An isoleucine on a helix, flanked by charged residues and followed closely by a glycine-containing loop, marked this site on a 4-oxalocrotonate tautomerase domain-containing protein from a Clostridiaceae bacterium. A 73-residue minibinder met the site mainly with its first two helices. All structures and effects described here came from computation, and none was measured in an experiment.

Target sequence: MPVITIKSKDSERKPELQKFAEEISIKTGIAVSRIQVIAEYYSAEDFFTNNVHAIISISISEKNDKNTIQELMQACASIAAKHFSVEENQIAVTAYPVGTGYLFVNNHFI

Starting binder sequence: SMTPDERIERRAKAYQEIYAKLGEKGARKYAAEWLEEGEEFAAKAGPQLSKKSKKLLKKLLKKVRKLKKKVDG

Structure prediction before any mutation:
Amino acid sequence: MPVITIKSKDSERKPELQKFAEEISIKTGIAVSRIQVIAEYYSAEDFFTNNVHAIISISISEKNDKNTIQELMQACASIAAKHFSVEENQIAVTAYPVGTGYLFVNNHFI
Amino acid sequence: SMTPDERIERRAKAYQEIYAKLGEKGARKYAAEWLEEGEEFAAKAGPQLSKKSKKLLKKLLKKVRKLKKKVDG
């Protein structure tokens, strides 16, 4: 269950999160029901970056191989850039692999 | 790492899920994107697919082309 958190300065141009998840699913082949997307908006004084418009954090099970995780990171950068109308190199993405047994969903450790 | 056969199976399930969620009219807005991704996959991985997976890819592309053909205008 990938959890994608999109962090940006609060502005008029905001991603449509359901559409974002659908586009991620199309690009990566990950089922849309397995994708969670959260947007976090910051005031100008709480968001400082150098040449980066948005920062994306991905929580994803380590059961996914590195190639799959990196494809997801690239898809997030590409799709977020479209939603914000910026270049892909203005989106930074970090993945946080979650160890087996450290995700609790539907009353099960996975 | 995930094989080409596994990748096409995963994509077919993802397509089905979006179609089920949005219906034909809603899924139609993604027809161009699906076609682009499916054709790119066919070009890059097609020769490596099993016969079963080639049939699945053909079936998927046929459905997407039909969906795109119904685009208004």
């Amino acid at each position: 269950m990938p959890v994608i958190t999109i962090k940006s300065k609060d502005s008029e141009r905001k991603p449509e999160l359901q559409k974002f998840a659908e586009e991620i699913s199309i690009k990566t082949g990950i089922a849309v029901s397995r994708i969670q997307v959260i947007a976090e908006y910051y005031s100008a004084e709480d968001f400082f970056t150098n040449n980066v418009h948005a920062i994306i954090s991905i929580s994803i099970s380590e059961k996914n191989d590195k190639n799959t995780i990196q494809e997801l990171m690239q898809a997030c950068a590409s799709i977020a850039a479209k939603h914000f109308s910026v270049e892909e190199n203005q989106i930074a993405v970090t993945a946080y692999p979650v160890g087996t047994g450290y995700l609790f969903v539907n009353n099960h450790f996975i | 790492s995930m094989t080409p056969d596994e990748r096409i199976e995963r994509r077919a399930k993802a397509y089905q899920e979006i179609y089920a969620k949005l219906g034909e009219k809603g899924a139609r807005k993604y027809a161009a994107e699906w076609l682009e991704e499916g054709e790119e996959f066919a070009a890059k991985a097609g020769p490596q697919l099993s016969k079963k997976s080639k049939k699945l890819l053909k079936k998927l592309l046929k459905k997407v082309r039909k969906l795109k053909k119904k685009v208004d205008g």

Each candidate carried one mutation in the binder and was compared with the parent, the best design up to that point.

## Candidate 1: L22Q

Binder L22, in helix 1, rested against target E22. Glutamine here was predicted to be damaging. The complex could not be modelled reliably, so any explanation is tentative, but a polar amide may have been a poor substitute for leucine's nonpolar bulk.

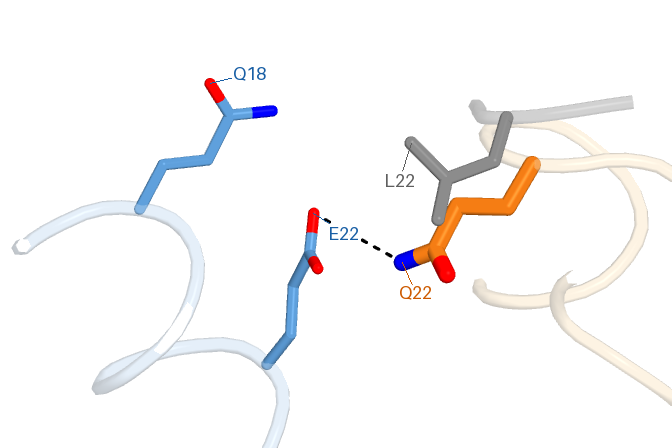
L22Q near target Q18 and E22, with the old side chain gray, the new one orange and the target's residues blue. Only one of the repeated predictions is pictured each time, with dashes for its possible hydrogen bonds; some don't hold up in repeat predictions, and the text doesn't count them.

## Candidate 2: E37A

In helix 2, binder E37 lay against target K27 and formed a salt bridge with it. Its replacement by alanine was predicted to stabilize the complex greatly, and this candidate became the parent.

A37 packed against target I26, while binder E40 took over the bridge to K27. Binder R7 also gained a bridge to target D65, although binder E17 lost its packing against target A31. A methyl group probably suited the isoleucine better than a carboxylate, and K27 still had a partner.

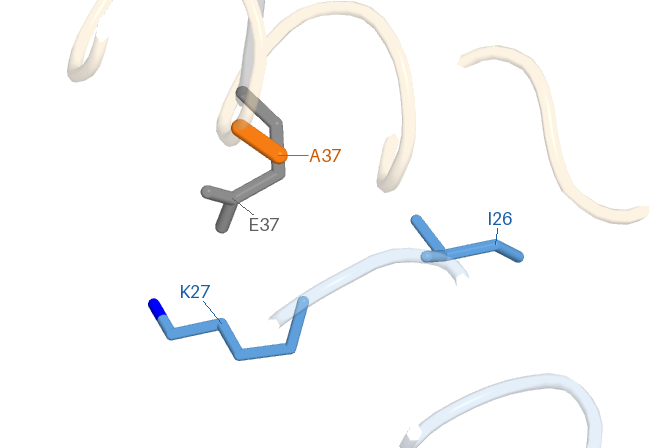
E37A with target I26 and K27.

## Candidate 3: Y30F

Binder Y30, in helix 2, lay across target K19, E22 and I26 and hydrogen-bonded to E22. With phenylalanine, the design was predicted to bind far worse. No dependable binding arrangement emerged. Since only the hydroxyl had been removed, its bond to E22 was probably important.

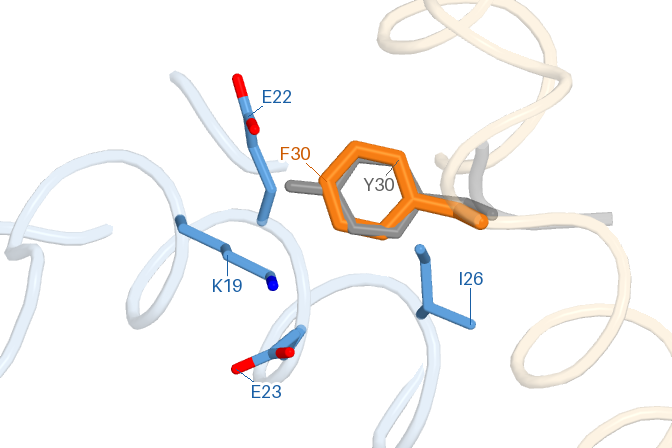
Y30F with target K19, E22, E23 and I26.

## Candidate 4: W34R

Binder W34, one helical turn further on, covered part of target I26. The predicted effect of arginine was strongly negative, and the binder's placement became uncertain. A flexible, charged side chain presumably could not replace the broad indole ring against a hydrophobic residue.

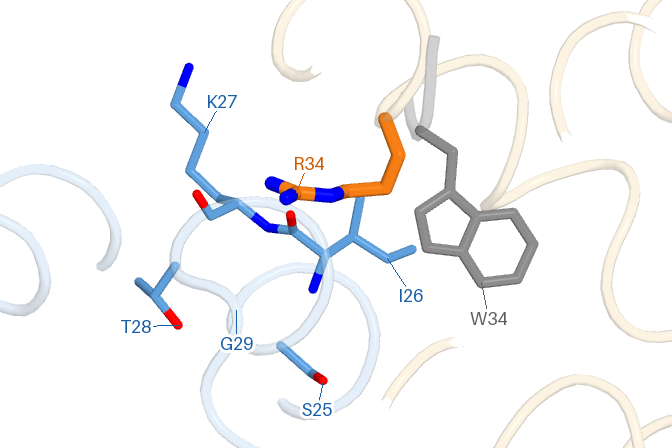
W34R laid onto the parent's pose, with target S25, I26, K27, T28 and G29.

## Candidate 5: K21R

Binder K21, in helix 1, only grazed target Q18, E22 and V32. Arginine was predicted to be tolerated, with no clear gain, so the parent was kept. R21 settled against V32, but exchanging one long, positive side chain for another apparently mattered little at this edge.

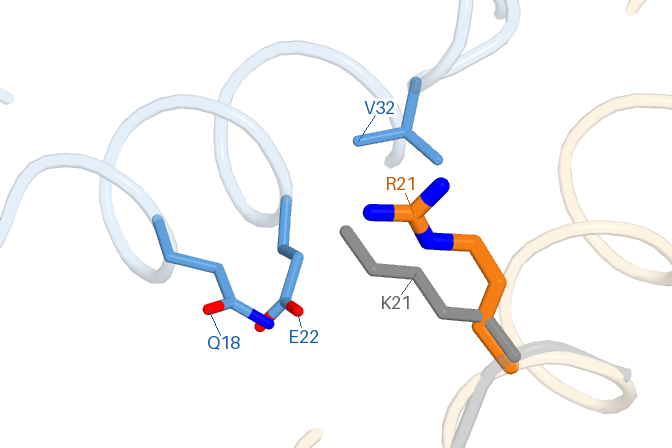
K21R with target Q18, E22 and V32.

## Candidate 6: M2R

Binder M2, in the N-terminal loop, made a backbone hydrogen bond to target D65. The change to arginine was predicted to be harmless, though not enough to displace the parent. R2 lost that bond and sat near the like charge of target R34, and binder R7 lost its bridge to D65. The contacts did not explain why these changes cost so little.

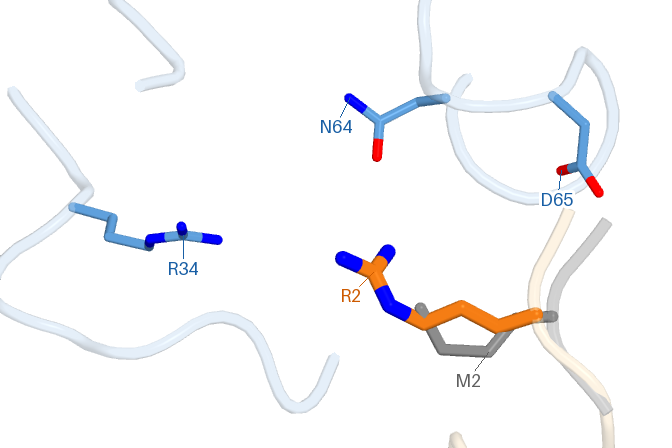
M2R with target R34, N64 and D65.

## Candidate 7: E40W

In the parent, E40 of helix 2 paired with target K27. Tryptophan had an essentially neutral predicted effect and was not carried forward.

W40 merely brushed target E71. Binder E33 gained packing against target I26 and a salt bridge to target K82, and binder K44 paired with E71. These gains may have offset the loss of the K27 bridge, of binder R7's bridge to target D65 and of binder L22's contact with target E22.

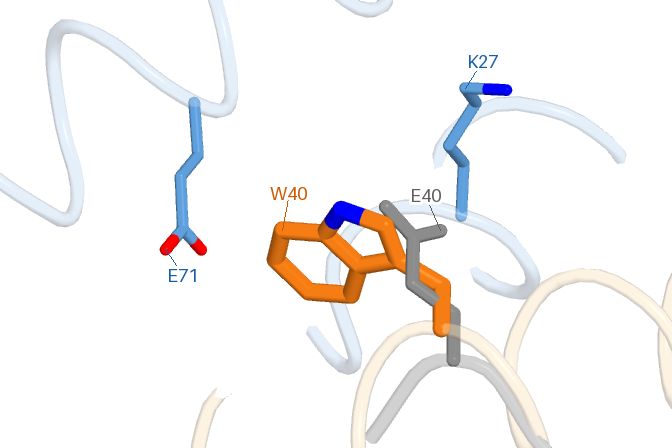
E40W with target K27 and E71.

## Candidate 8: R10L

Binder R10, in helix 1, hydrogen-bonded to the backbone of target T28 and leaned on G29. Leucine was predicted to destabilize the complex. It hardly reached G29, and binder M2's bond to target D65 also disappeared. Exposed backbone likely favored a long hydrogen-bond donor over a shorter hydrocarbon.

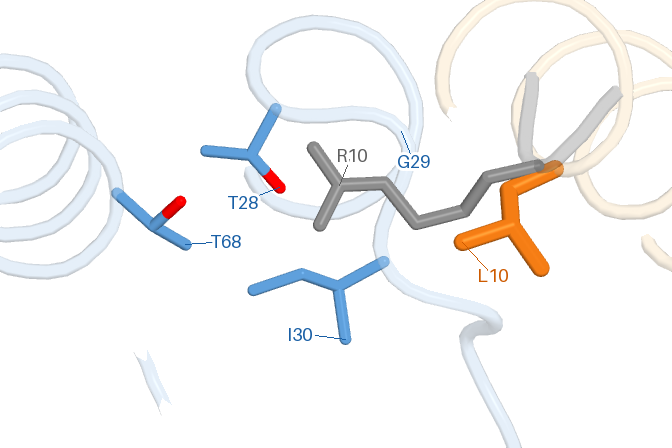
R10L with target T28, G29, I30 and T68.

## Candidate 9: M2V

Valine was next placed at binder position 2, where methionine had made the backbone bond to target D65. The predicted effect was negative. V2 kept only a faint contact with D65, and binder R10 no longer packed against target G29. Arginine had given up the same bond harmlessly, so valine's branched shape may instead have disturbed the start of helix 1.

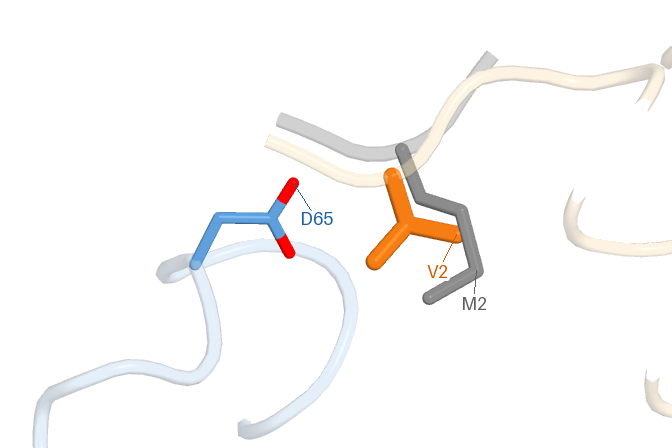
M2V with target D65.

## Candidate 10: A14I

Binder A14, in helix 1, sat directly against target G29. Isoleucine was predicted to be very harmful, and the modelling gave no trustworthy pose. Glycine has no side chain and lets a helix approach closely, so a bulky residue opposite it probably held the proteins apart.

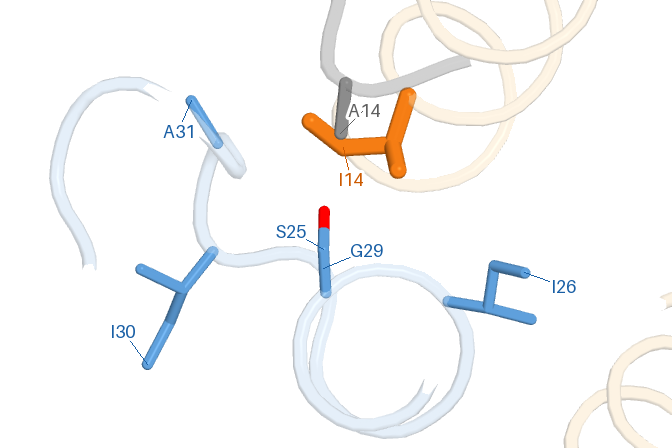
A14I with target S25, I26, G29, I30 and A31.

## Candidate 11: Y30R

Arginine replaced binder Y30, which had bonded to target E22 and packed against K19, E22 and I26. This was predicted to destabilize the complex severely, leaving the binder without a well-defined position. Arginine could in principle pair with glutamate, but lacks tyrosine's ring. Together with Y30F, this suggested a need for both ring and hydroxyl.

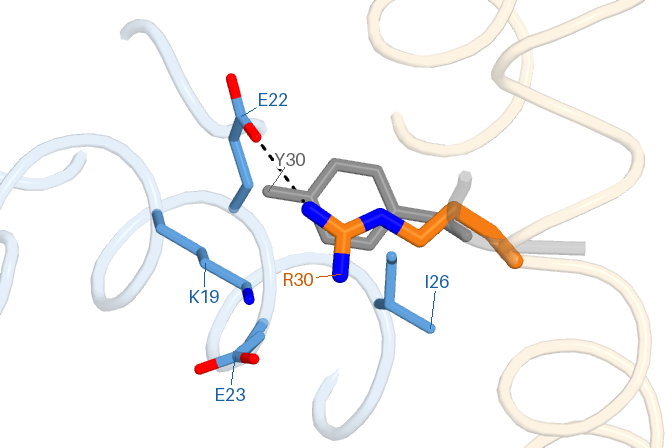
Y30R with target K19, E22, E23 and I26.

## Candidate 12: K21Y

The binder's K21, in only glancing contact with target Q18, E22 and V32, was changed to tyrosine. The candidate was predicted to bind worse, even though Y21 formed a hydrogen bond to Q18. The contacts offered no clear cause, although lysine and arginine share a flexibility and positive charge that tyrosine lacks.

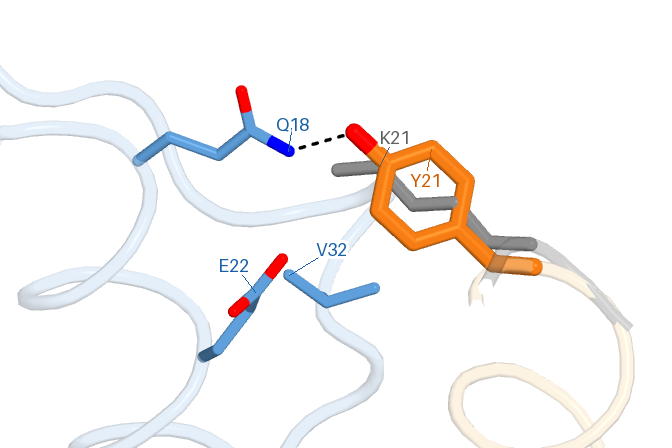
K21Y with target Q18, E22 and V32.

## Candidate 13: E40K

This mutation reversed the charge of binder E40, the salt-bridge partner of target K27. It was predicted to be damaging. K40 found no lasting contact with the target, although binder K44 again paired with target E71. Because uncharged tryptophan had been tolerated, repulsion from K27 was a likelier cause than the missing bridge alone.

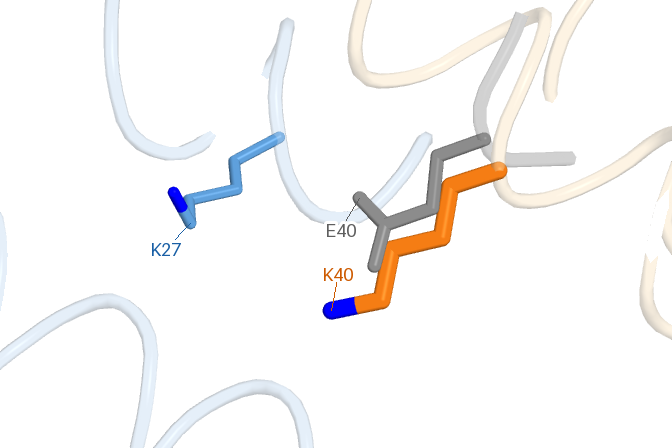
E40K with target K27.

## Candidate 14: R11Q

Binder R11, in helix 1, hydrogen-bonded to the backbone of target I26 and K27. Glutamine was predicted to be harmful. Q11 bonded to the backbone of I26 and G29 instead, while binder R7 left target D65 for K27 and T28. A helix ends in exposed carbonyls with partial negative charge, which arginine probably capped better than a neutral amide.

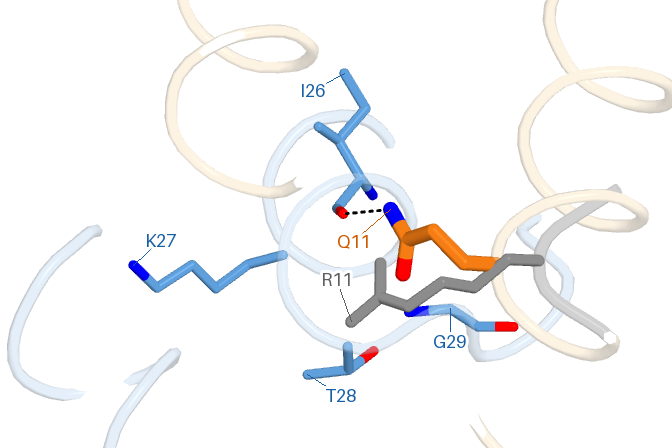
R11Q with target I26, K27, T28 and G29.

## Candidate 15: A37S

Serine added a hydroxyl to binder A37, which had nestled against target I26. The predicted effect was large and negative. S37 scarcely met I26, and new packing between binder I18 and target E22 did not compensate. As with the original glutamate, a polar group seemed ill suited to this spot.

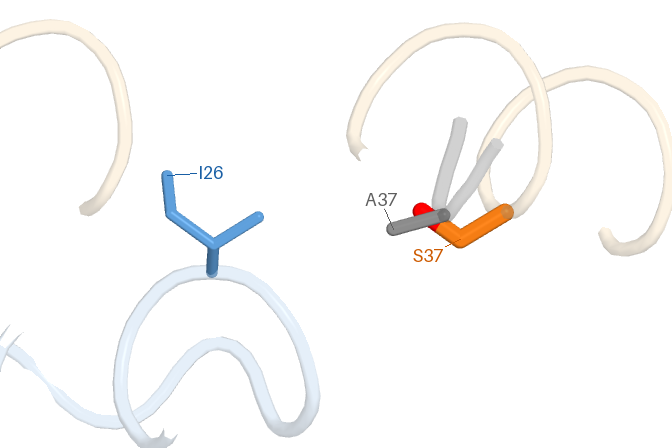
A37S with target I26.

## Candidate 16: R11Y

Tyrosine took the place of binder R11 and its bonds to the backbone of target I26 and K27. The design was predicted to bind much worse.

Y11 kept a bond to K27, lost the one to I26 and lay against target T28 and G29. Binder E17 and E33 gained packing against target A31 and I26, respectively, while binder R7 lost its bridge to target D65. Added packing apparently could not replace a positive cap on the target helix.

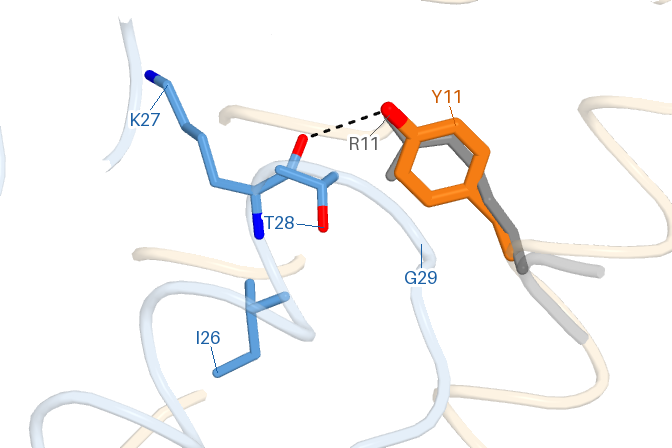
R11Y with target I26, K27, T28 and G29.

## Candidate 17: I18L

Binder I18, in helix 1, packed against target I26 and V32. Leucine was predicted to be highly advantageous, and this candidate became the parent.

L18 kept both contacts and also reached target E22, while binder E33 gained packing against I26. Binder L22 no longer packed against E22, nor binder E17 against target S33. Leucine branches farther from the backbone and favors helices more than isoleucine does, so it may have fitted better with no change in size.

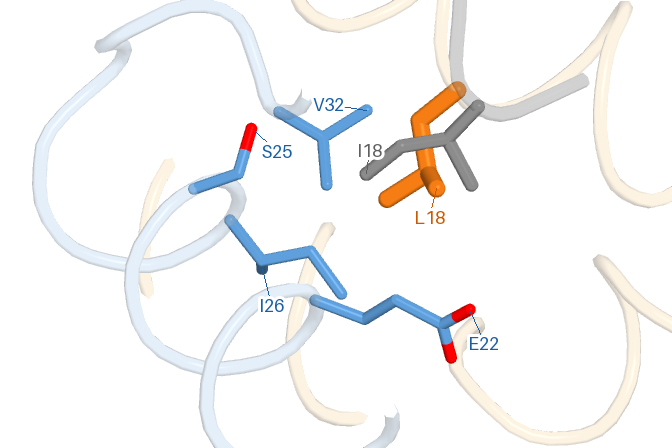
I18L with target E22, S25, I26 and V32.

## The final design

The best design overall combined E37A and I18L. It was predicted to bind far better than the starting design, with a confidently modelled interface.

Final binder sequence: SMTPDERIERRAKAYQELYAKLGEKGARKYAAEWLEAGEEFAAKAGPQLSKKSKKLLKKLLKKVRKLKKKVDG

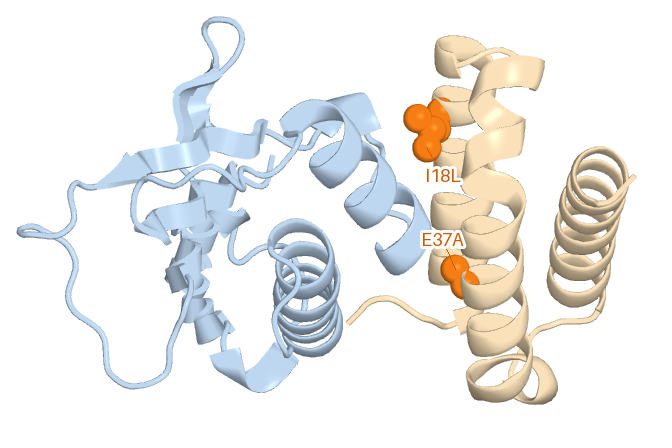
The final complex, with the target pale blue, the binder pale orange and the side chains of I18L and E37A as orange spheres.

## What the target wanted

The predictions favored a close, largely nonpolar shell around target I26, built from binder L18, Y30, W34 and A37. Position 18 did better with leucine than isoleucine, position 30 with both a ring and a hydroxyl for target E22, position 34 with tryptophan and position 37 with a plain methyl group.

At the end of the target helix, they favored arginines at binder positions 10 and 11, with a small A14 opposite target G29. Binder E17 bonded to target V32 and S33, and binder R7 paired with target D65, but neither was mutated. Binder positions 2, 21 and 40 allowed some change.

The predictions argued against bulk at binder position 14, arginine at 30 or 34, polar side chains at 22 or 37, valine at 2, tyrosine at 21 and a positive charge at 40, beside target K27.